# Editing a minibinder against dihydroneopterin aldolase

The surface this binder covers on dihydroneopterin aldolase brings together strands, loops and parts of helices, with a mix of nonpolar and charged side chains. The binder is a helical miniprotein of 70 residues. All structures and binding outcomes here are computed, and none has been measured.

Target sequence: MLPAFRFQPPATPADKGTRSSQVLGLQRPAKPDLLLIRKLALPARIGVYDWEQEAPQPIVLDLCFEPPASPASVTDRLEDTVDYAQVVARLREIALAEPKQLVEAMAHRMAEVLMEEFDARWVSLELVKTAPIPGSEVGIRIERQR

Starting binder: MSPEERERAYQEIKRRFDRFYERYTREHPGADYYDVLLAFYKELESPLDAELLDEGAIRAWQEFRAAAQQ

Backbone model:
Amino acid sequence: MLPAFRFQPPATPADKGTRSSQVLGLQRPAKPDLLLIRKLALPARIGVYDWEQEAPQPIVLDLCFEPPASPASVTDRLEDTVDYAQVVARLREIALAEPKQLVEAMAHRMAEVLMEEFDARWVSLELVKTAPIPGSEVGIRIERQR
Amino acid sequence: MSPEERERAYQEIKRRFDRFYERYTREHPGADYYDVLLAFYKELESPLDAELLDEGAIRAWQEFRAAAQQ
């Protein structure tokens, strides 16, 4: 019988770095890391009709943004990243303290704050609210960059 | 957090808000619901408590809307 050969994992862990899919000056463009906040439900003062603003109605935010450059992925320190709790607190304040009639106006204001106060370089934001007619929803999706 | 733990925490925030509302409106006779709500958010120290208050305001809206559809 032939001698048994041993299955060894390839000795390639030390050799795997010899070649990569990125050879000879070719590089794939890197896309920026994005911070995600999804399914964020907040009470809001929004709507064209007086009765719509008699009580805070829920809006749902889905957003992502490019935070300012930071070493957080290397340092693993909270102070080196954007604090999402502060972002949410500020968006909540906008929703309740700055009433709007239109979803466009509130979404625009929230994107401005993300860019001005949190140094977001790029923002994608979707804001949805309950329509005046029960059972329907209306919303807007915006994109902004600096 | 389990659903039961979250519901207990929600009920505690609701009780705190109701007590705050009664005191705040007594001390600030011109305050409306939004004045009280914003002031109470500023007293909350944890993100979880603020999220639970968000949920409370949303539940109250759902009740308001259900009553308007009768």

Each round edits the working design, meaning the best binder so far, and is judged against it. Edits always refer to binder residues.

## Round 1: p.Tyr33Glu, p.Tyr41Lys and p.Pro47Val

With p.Tyr33Glu, p.Tyr41Lys and p.Pro47Val, computed binding goes down sharply. In the starting binder's second helix, Tyr33 rests on target Pro56, and Tyr41 on target Arg92 and Leu96. Binder Pro47, in the third helix, meets target Ala85. The variant cannot be placed reliably. Trading two rings for charges plausibly costs nonpolar contact, but no single edit can be blamed. All three are dropped.

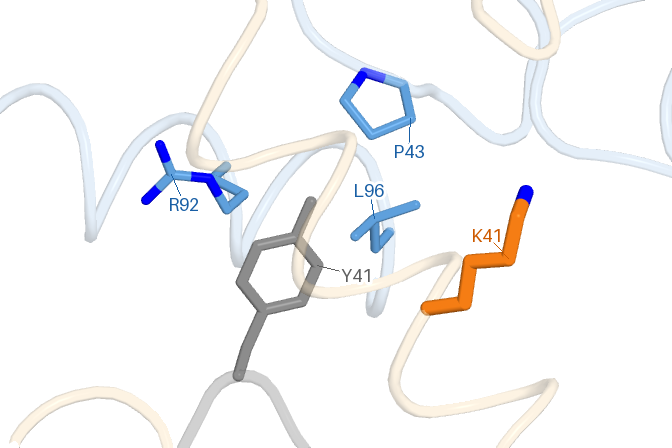
Close-up of p.Tyr41Lys, overlaid on the earlier pose, with the old side chain gray, the new one orange, and target Pro43, Arg92 and Leu96 blue. The close-ups each come from a single predicted structure, whose polar contacts are dashed; the discussion ignores those that don't recur across predictions.

## Round 2: p.Leu38Ile and p.Asp54Ala

The pair p.Leu38Ile and p.Asp54Ala comes out far behind in the prediction. Binder Leu38, on the second helix, lies against target Leu96 and Ala97. Binder Asp54, on the third, touches target Pro43 and forms a salt bridge with target Arg92. Alanine cannot make that bridge, and isoleucine branches closer to the backbone than leucine. Either could matter, but the variant gives no dependable pose to inspect. Neither edit stays.

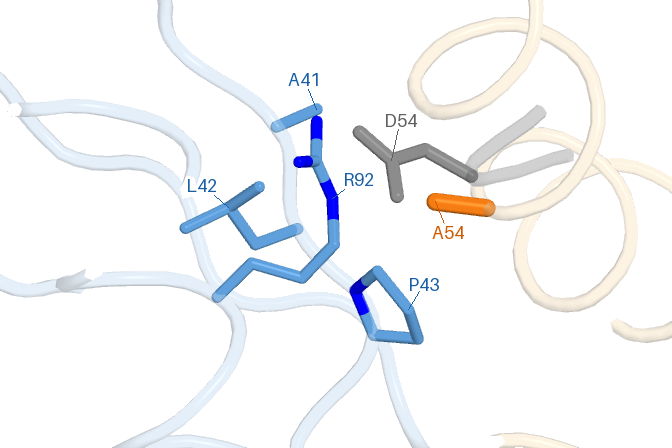
The p.Asp54Ala edit, overlaid on the earlier pose, beside target Ala41, Leu42, Pro43 and Arg92.

## Round 3: p.Phe64Arg

Predicted affinity increases with p.Phe64Arg. On the binder's third helix, the phenylalanine only brushes target Trp51 and Glu54, and the arginine just grazes target Glu54 and Ala55. Binder Trp61 also loses contact with target Ala55, so the contacts do not explain the gain. A positive charge may simply suit an edge near a glutamate. Arg64 joins the working design.

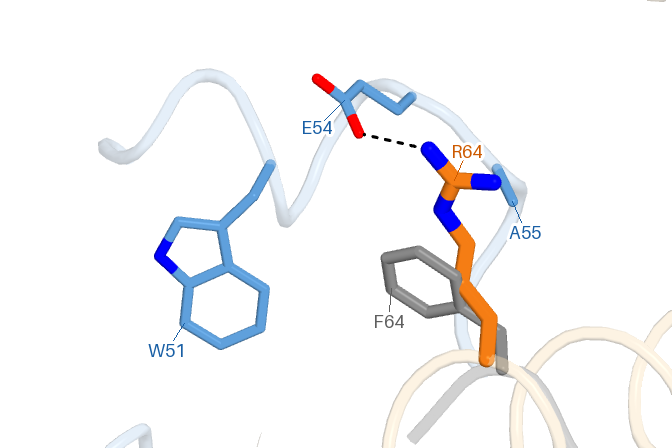
The p.Phe64Arg edit with target Trp51, Glu54 and Ala55.

## Round 4: p.Ala50Arg and p.Ile58Val

The modelled interface deteriorates under p.Ala50Arg and p.Ile58Val, both in the third helix. Binder Ala50 skims target Arg92, so arginine there brings two positive charges close together. Binder Ile58 covers target Ala41, Leu42 and Pro58, whereas the shorter valine meets target Pro43 and Pro58. Repulsion and altered packing are both plausible costs, and the pair is discarded.

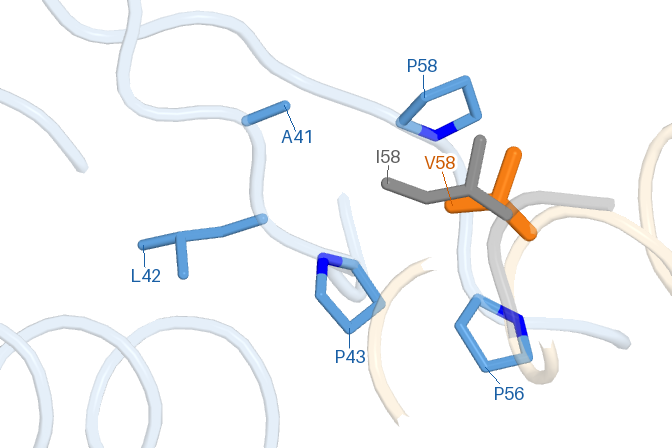
The p.Ile58Val edit among target Ala41, Leu42, Pro43, Pro56 and Pro58.

## Round 5: p.Tyr33Phe, p.Tyr34Phe and p.Glu51Ser

Together, p.Tyr33Phe, p.Tyr34Phe and p.Glu51Ser come out ahead in the prediction. Binder residue 33 stays on target Pro56. Its neighbour at 34 gives up a hydrogen bond to the backbone of target Gln53, keeps target Arg45, Ala55 and Pro56, and adds target Glu54. Binder residue 51 has only glancing contact with target Arg92 before and after. The two tyrosine hydroxyls therefore seem dispensable, though the credit cannot be divided. All three edits carry forward.

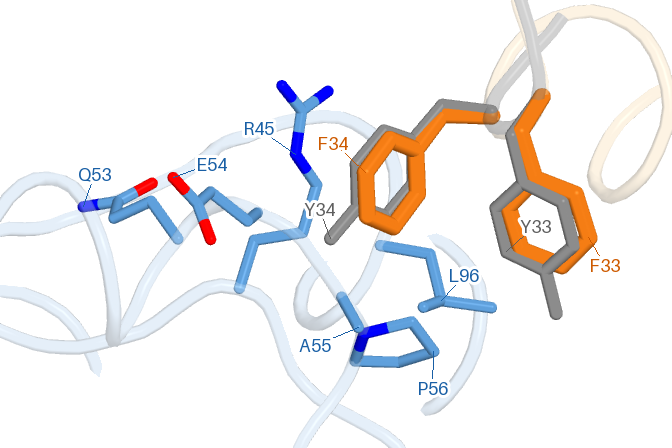
The p.Tyr34Phe and p.Tyr33Phe edits with target Arg45, Gln53, Glu54, Ala55, Pro56 and Leu96.

## Round 6: p.Ile58Phe and p.Ala60Phe

Computed binding goes up with p.Ile58Phe and p.Ala60Phe. Binder residue 58 leaves target Ala41, Leu42 and Pro58 for target Ala55, while binder residue 60 makes no consistent target contact in either form. Binder Ala57 gains target Pro56, and binder Trp61 trades target Gln57 for target Glu54, including a backbone hydrogen bond.

Packing is lost between binder Pro47 and target Ala85, and between binder Asp54 and target Arg92, although their salt bridge survives. The third helix seems to lean toward the target's Ala55–Pro56 loop. Both edits are kept, their separate contributions unresolved here.

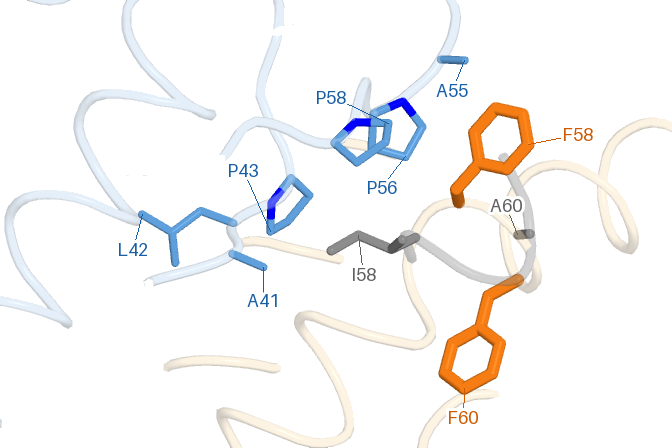
The p.Ile58Phe and p.Ala60Phe edits with target Ala41, Leu42, Pro43, Ala55, Pro56 and Pro58.

## Round 7: p.Phe34Tyr, p.Ala50Gly and p.Ala57Lys

After p.Phe34Tyr, p.Ala50Gly and p.Ala57Lys, predicted affinity decreases steeply. In the working design, Phe34 spans target Arg45, Glu54, Ala55, Pro56 and Leu96. Binder Ala50 brushes target Arg92, and binder Ala57 sits against target Pro43 and Pro56. No trustworthy pose emerges for the variant. Lysine might crowd the prolines and glycine might loosen the helix, but neither idea is tested alone. The set is dropped.

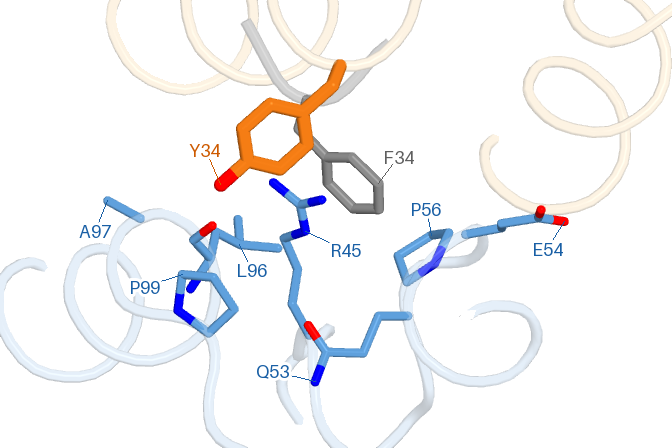
The p.Phe34Tyr edit, overlaid on the earlier pose, near target Arg45, Gln53, Glu54, Pro56 and Leu96.

## Round 8: p.Phe58Val

On its own, p.Phe58Val makes the modelled interface deteriorate badly. The binder's ring lies on target Ala55, whereas valine touches target Pro58 instead. Binder Asp54 regains packing against target Arg92, which does not compensate. This suggests that binder position 58 needs enough reach to engage the loop, and phenylalanine stays.

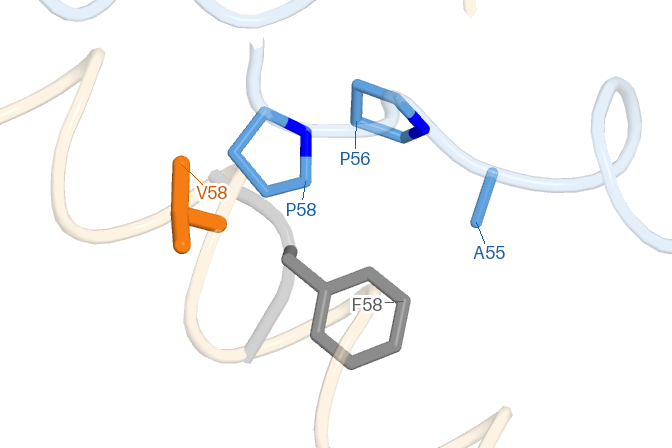
The p.Phe58Val edit with target Ala55, Pro56 and Pro58.

## Round 9: p.Asp54Arg

With p.Asp54Arg, the design comes out far behind in the prediction. The binder's aspartate contacts target Pro43 and pairs with target Arg92, while the variant has no convincing placement. Reversing the charge probably turns attraction into repulsion, and it adds bulk as well. The aspartate is retained.

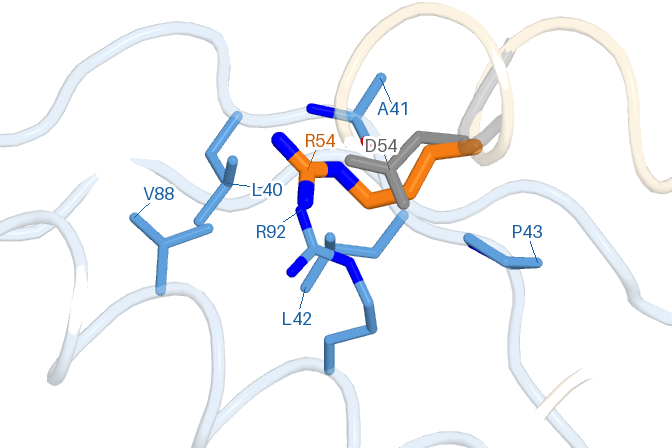
The p.Asp54Arg edit, overlaid on the earlier pose, among target Leu40, Ala41, Leu42, Pro43, Val88 and Arg92.

## Round 10: p.Phe34Leu and p.Phe58Ile

Combining p.Phe34Leu and p.Phe58Ile sends computed binding far down. Binder Leu34 holds target Arg45 and Pro56 but lets go of target Glu54, Ala55 and Leu96. Binder Ile58 moves off target Ala55 onto the target's strand residues Ala41, Leu42, Pro43 and Pro58. Binder Ala57 loses target Pro56, and binder Trp61 swaps target Glu54 for Gln57. A general retreat from the loop may be the cause. Neither edit is kept.

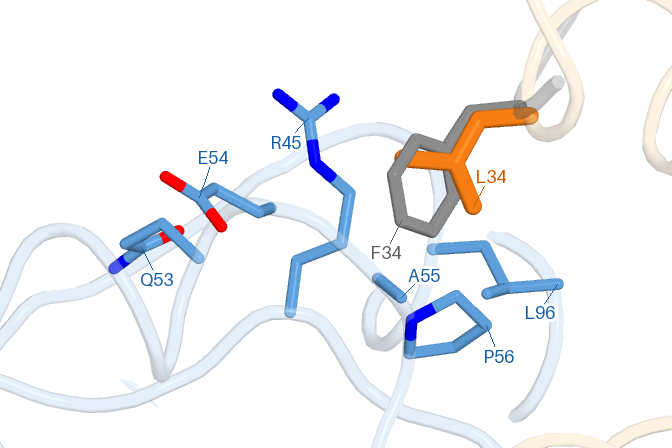
The p.Phe34Leu edit with target Arg45, Gln53, Glu54, Ala55, Pro56 and Leu96.

## Round 11: p.Leu38Tyr

Predicted affinity decreases with p.Leu38Tyr. The binder's leucine nestles against target Leu96 and Ala97, while tyrosine manages only a light touch on that alanine. Binder Phe58 picks up target Pro58, without making up the difference. A long, rigid ring appears to fit this helical patch less well, so leucine remains.

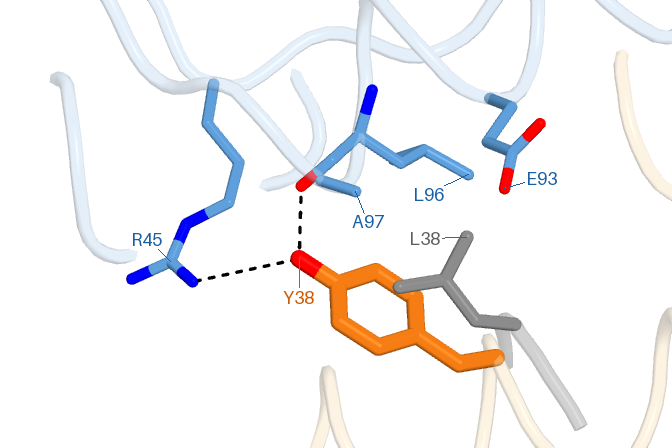
The p.Leu38Tyr edit beside target Arg45, Glu93, Leu96 and Ala97.

## Round 12: p.Phe34Leu and p.Asp54Glu

The modelled interface deteriorates greatly with p.Phe34Leu and p.Asp54Glu. Binder Leu34 keeps target Arg45, Ala55 and Pro56 but loses target Glu54 and Leu96. The binder's new glutamate only grazes target Ala41, Leu42 and Pro43, and the bridge to target Arg92 is gone despite the conserved charge. New salt bridges from binder Asp32 and Asp35 to target Arg45 do not rescue it. Side-chain length may matter at binder position 54, though the leucine confounds that reading. Both edits are dropped.

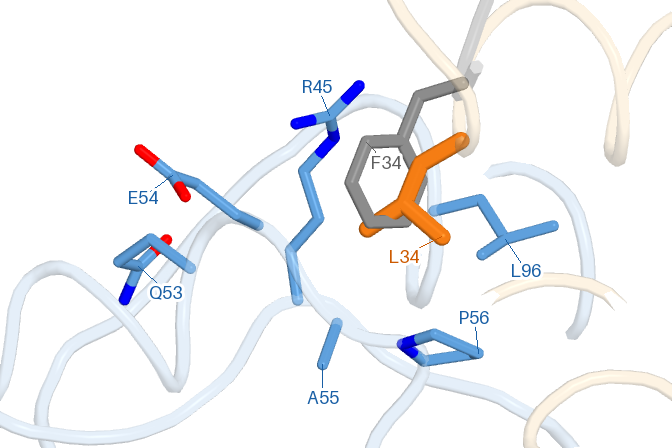
The p.Phe34Leu edit, shown with target Arg45, Gln53, Glu54, Ala55, Pro56 and Leu96.

## Round 13: p.Phe34Val

The single edit p.Phe34Val comes out ahead in the prediction. Valine keeps target Arg45 and Leu96 and releases target Glu54, Ala55 and Pro56. Binder Leu37 now reaches target Pro56, and binder Phe58 gains target Trp51 and Gln57, while binder Trp61 loses its packing and hydrogen bond with target Glu54.

A compact side chain may let other residues settle onto the loop. Unlike leucine in the earlier paired edits, valine also preserves contact with target Leu96. Val34 enters the working design.

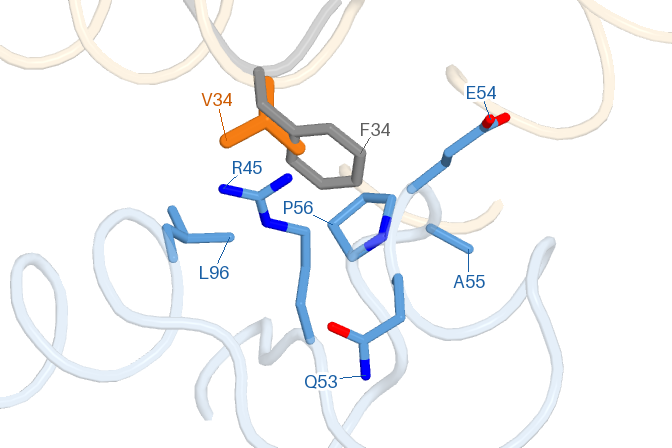
The p.Phe34Val edit with target Arg45, Gln53, Glu54, Ala55, Pro56 and Leu96.

## Round 14: p.Tyr41His

Computed binding goes down with p.Tyr41His. The binder's tyrosine lies across target Arg92 and Leu96, but histidine reaches only the arginine. Binder Leu37 and Ala57 lose target Pro56, and binder Phe58 exchanges target Trp51 for Ala41. Other contacts appear, yet the smaller, more polar ring seems a poorer cover for target Leu96. Tyrosine stays.

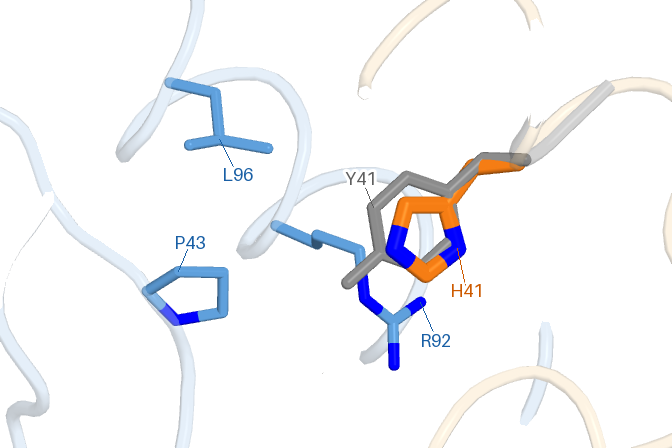
The p.Tyr41His edit next to target Pro43, Arg92 and Leu96.

## Round 15: p.Val34Tyr and p.Leu38Trp

With p.Val34Tyr and p.Leu38Trp, predicted affinity decreases by a wide margin. Binder Tyr34 adds target Glu54 and Pro56 to valine's contacts and hydrogen-bonds to the backbone of target Gln53 and Ala55. Binder Trp38 keeps target Leu96 but trades target Ala97 for Glu93. Meanwhile binder Leu37 loses target Pro56, and binder Phe58 loses target Trp51 and Pro56. The added bulk may hold those residues off the surface. The pair is discarded.

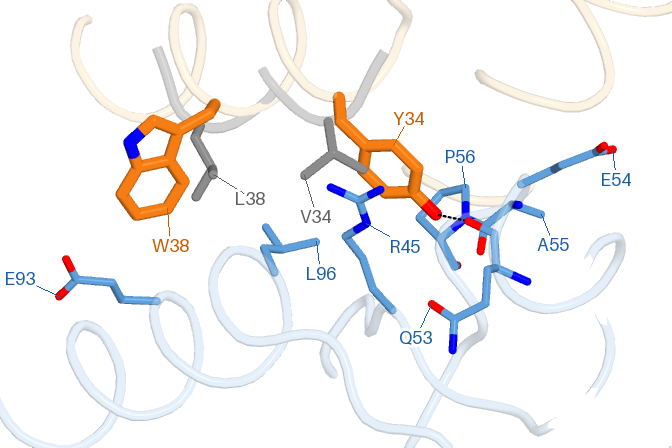
The p.Val34Tyr and p.Leu38Trp edits with target Arg45, Gln53, Glu54, Ala55, Pro56, Glu93 and Leu96.

## Round 16: p.Val34Gln

The p.Val34Gln variant comes out behind in the prediction. Glutamine keeps target Arg45, leaves target Leu96 for Ala55 and Pro56, and hydrogen-bonds to the backbone of target Gln53 and Glu54. The binder shifts, and its Asp32 pairs with target Arg45, but its Phe58 loses target Trp51, Ala55 and Pro56. The polar gains apparently fail to repay the lost packing, so valine remains.

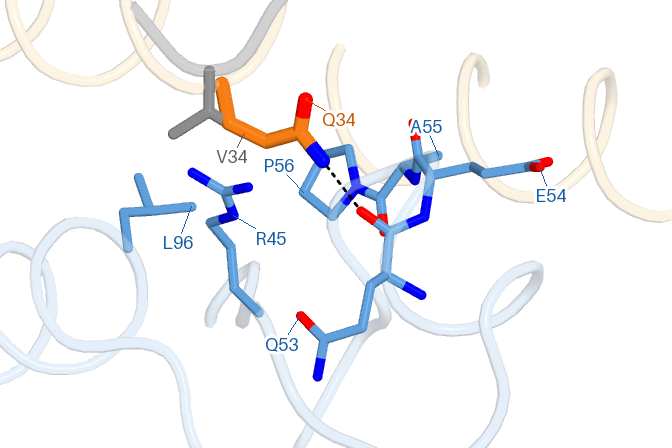
The p.Val34Gln edit among target Arg45, Gln53, Glu54, Ala55, Pro56 and Leu96.

## Round 17: p.Asp54Phe

Under p.Asp54Phe, computed binding goes down heavily. The binder's aspartate sits on target Pro43 and bridges to target Arg92, whereas the variant's position on the target is uncertain. A nonpolar ring seems unable to stand in for the charge pair. The edit is not kept.

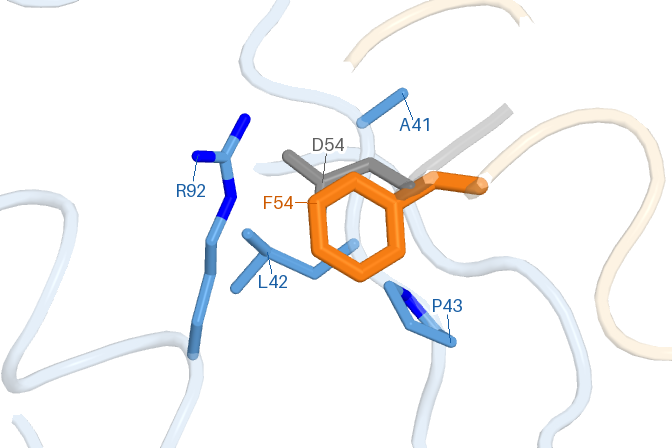
The p.Asp54Phe edit, overlaid on the earlier pose, with target Ala41, Leu42, Pro43 and Arg92.

## The resulting design

The best design overall is the one from round 13, carrying p.Tyr33Phe, p.Tyr34Val, p.Glu51Ser, p.Ile58Phe, p.Ala60Phe and p.Phe64Arg. It comes out far ahead of the start in the prediction, and its interface is modelled with confidence.

Final binder: MSPEERERAYQEIKRRFDRFYERYTREHPGADFVDVLLAFYKELESPLDASLLDEGAFRFWQERRAAAQQ

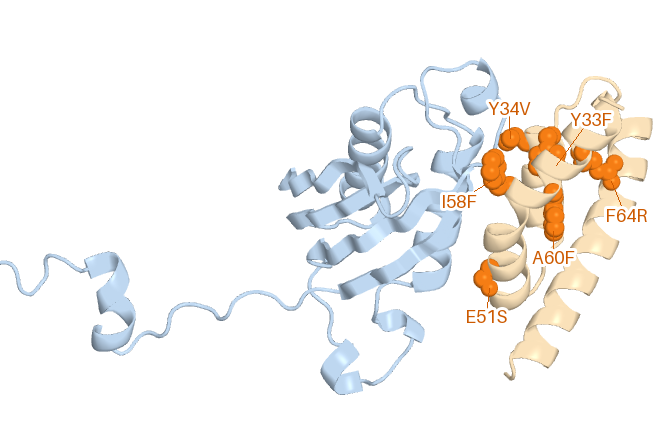
The whole final complex, with the target pale blue, the binder pale orange and the side chains that differ from the start as orange spheres.

## What this target wants from a binder

The predictions favor nonpolar cover around target Pro56, supplied by binder Phe33, Leu37, Ala57, Phe58 and Trp61. At binder position 58 they prefer phenylalanine to a smaller branched residue, and the ring ends up against target Trp51, Ala55, Pro56, Gln57 and Pro58.

Around target Leu96, they favor a binder with compact valine at 34, leucine at 38 and tyrosine at 41. They also favor aspartate at binder position 54, paired with target Arg92: every variant replacing it falls far behind, alone or in combination. The unedited binder Arg65 adds a salt bridge to target Glu54.

The predictions argue against large rings at binder position 38, and against gaining hydrogen bonds at 34 at the expense of nearby packing. More tentatively, since these edits only appear alongside others, they discourage a positive charge at binder position 50 and a long, charged side chain at 57.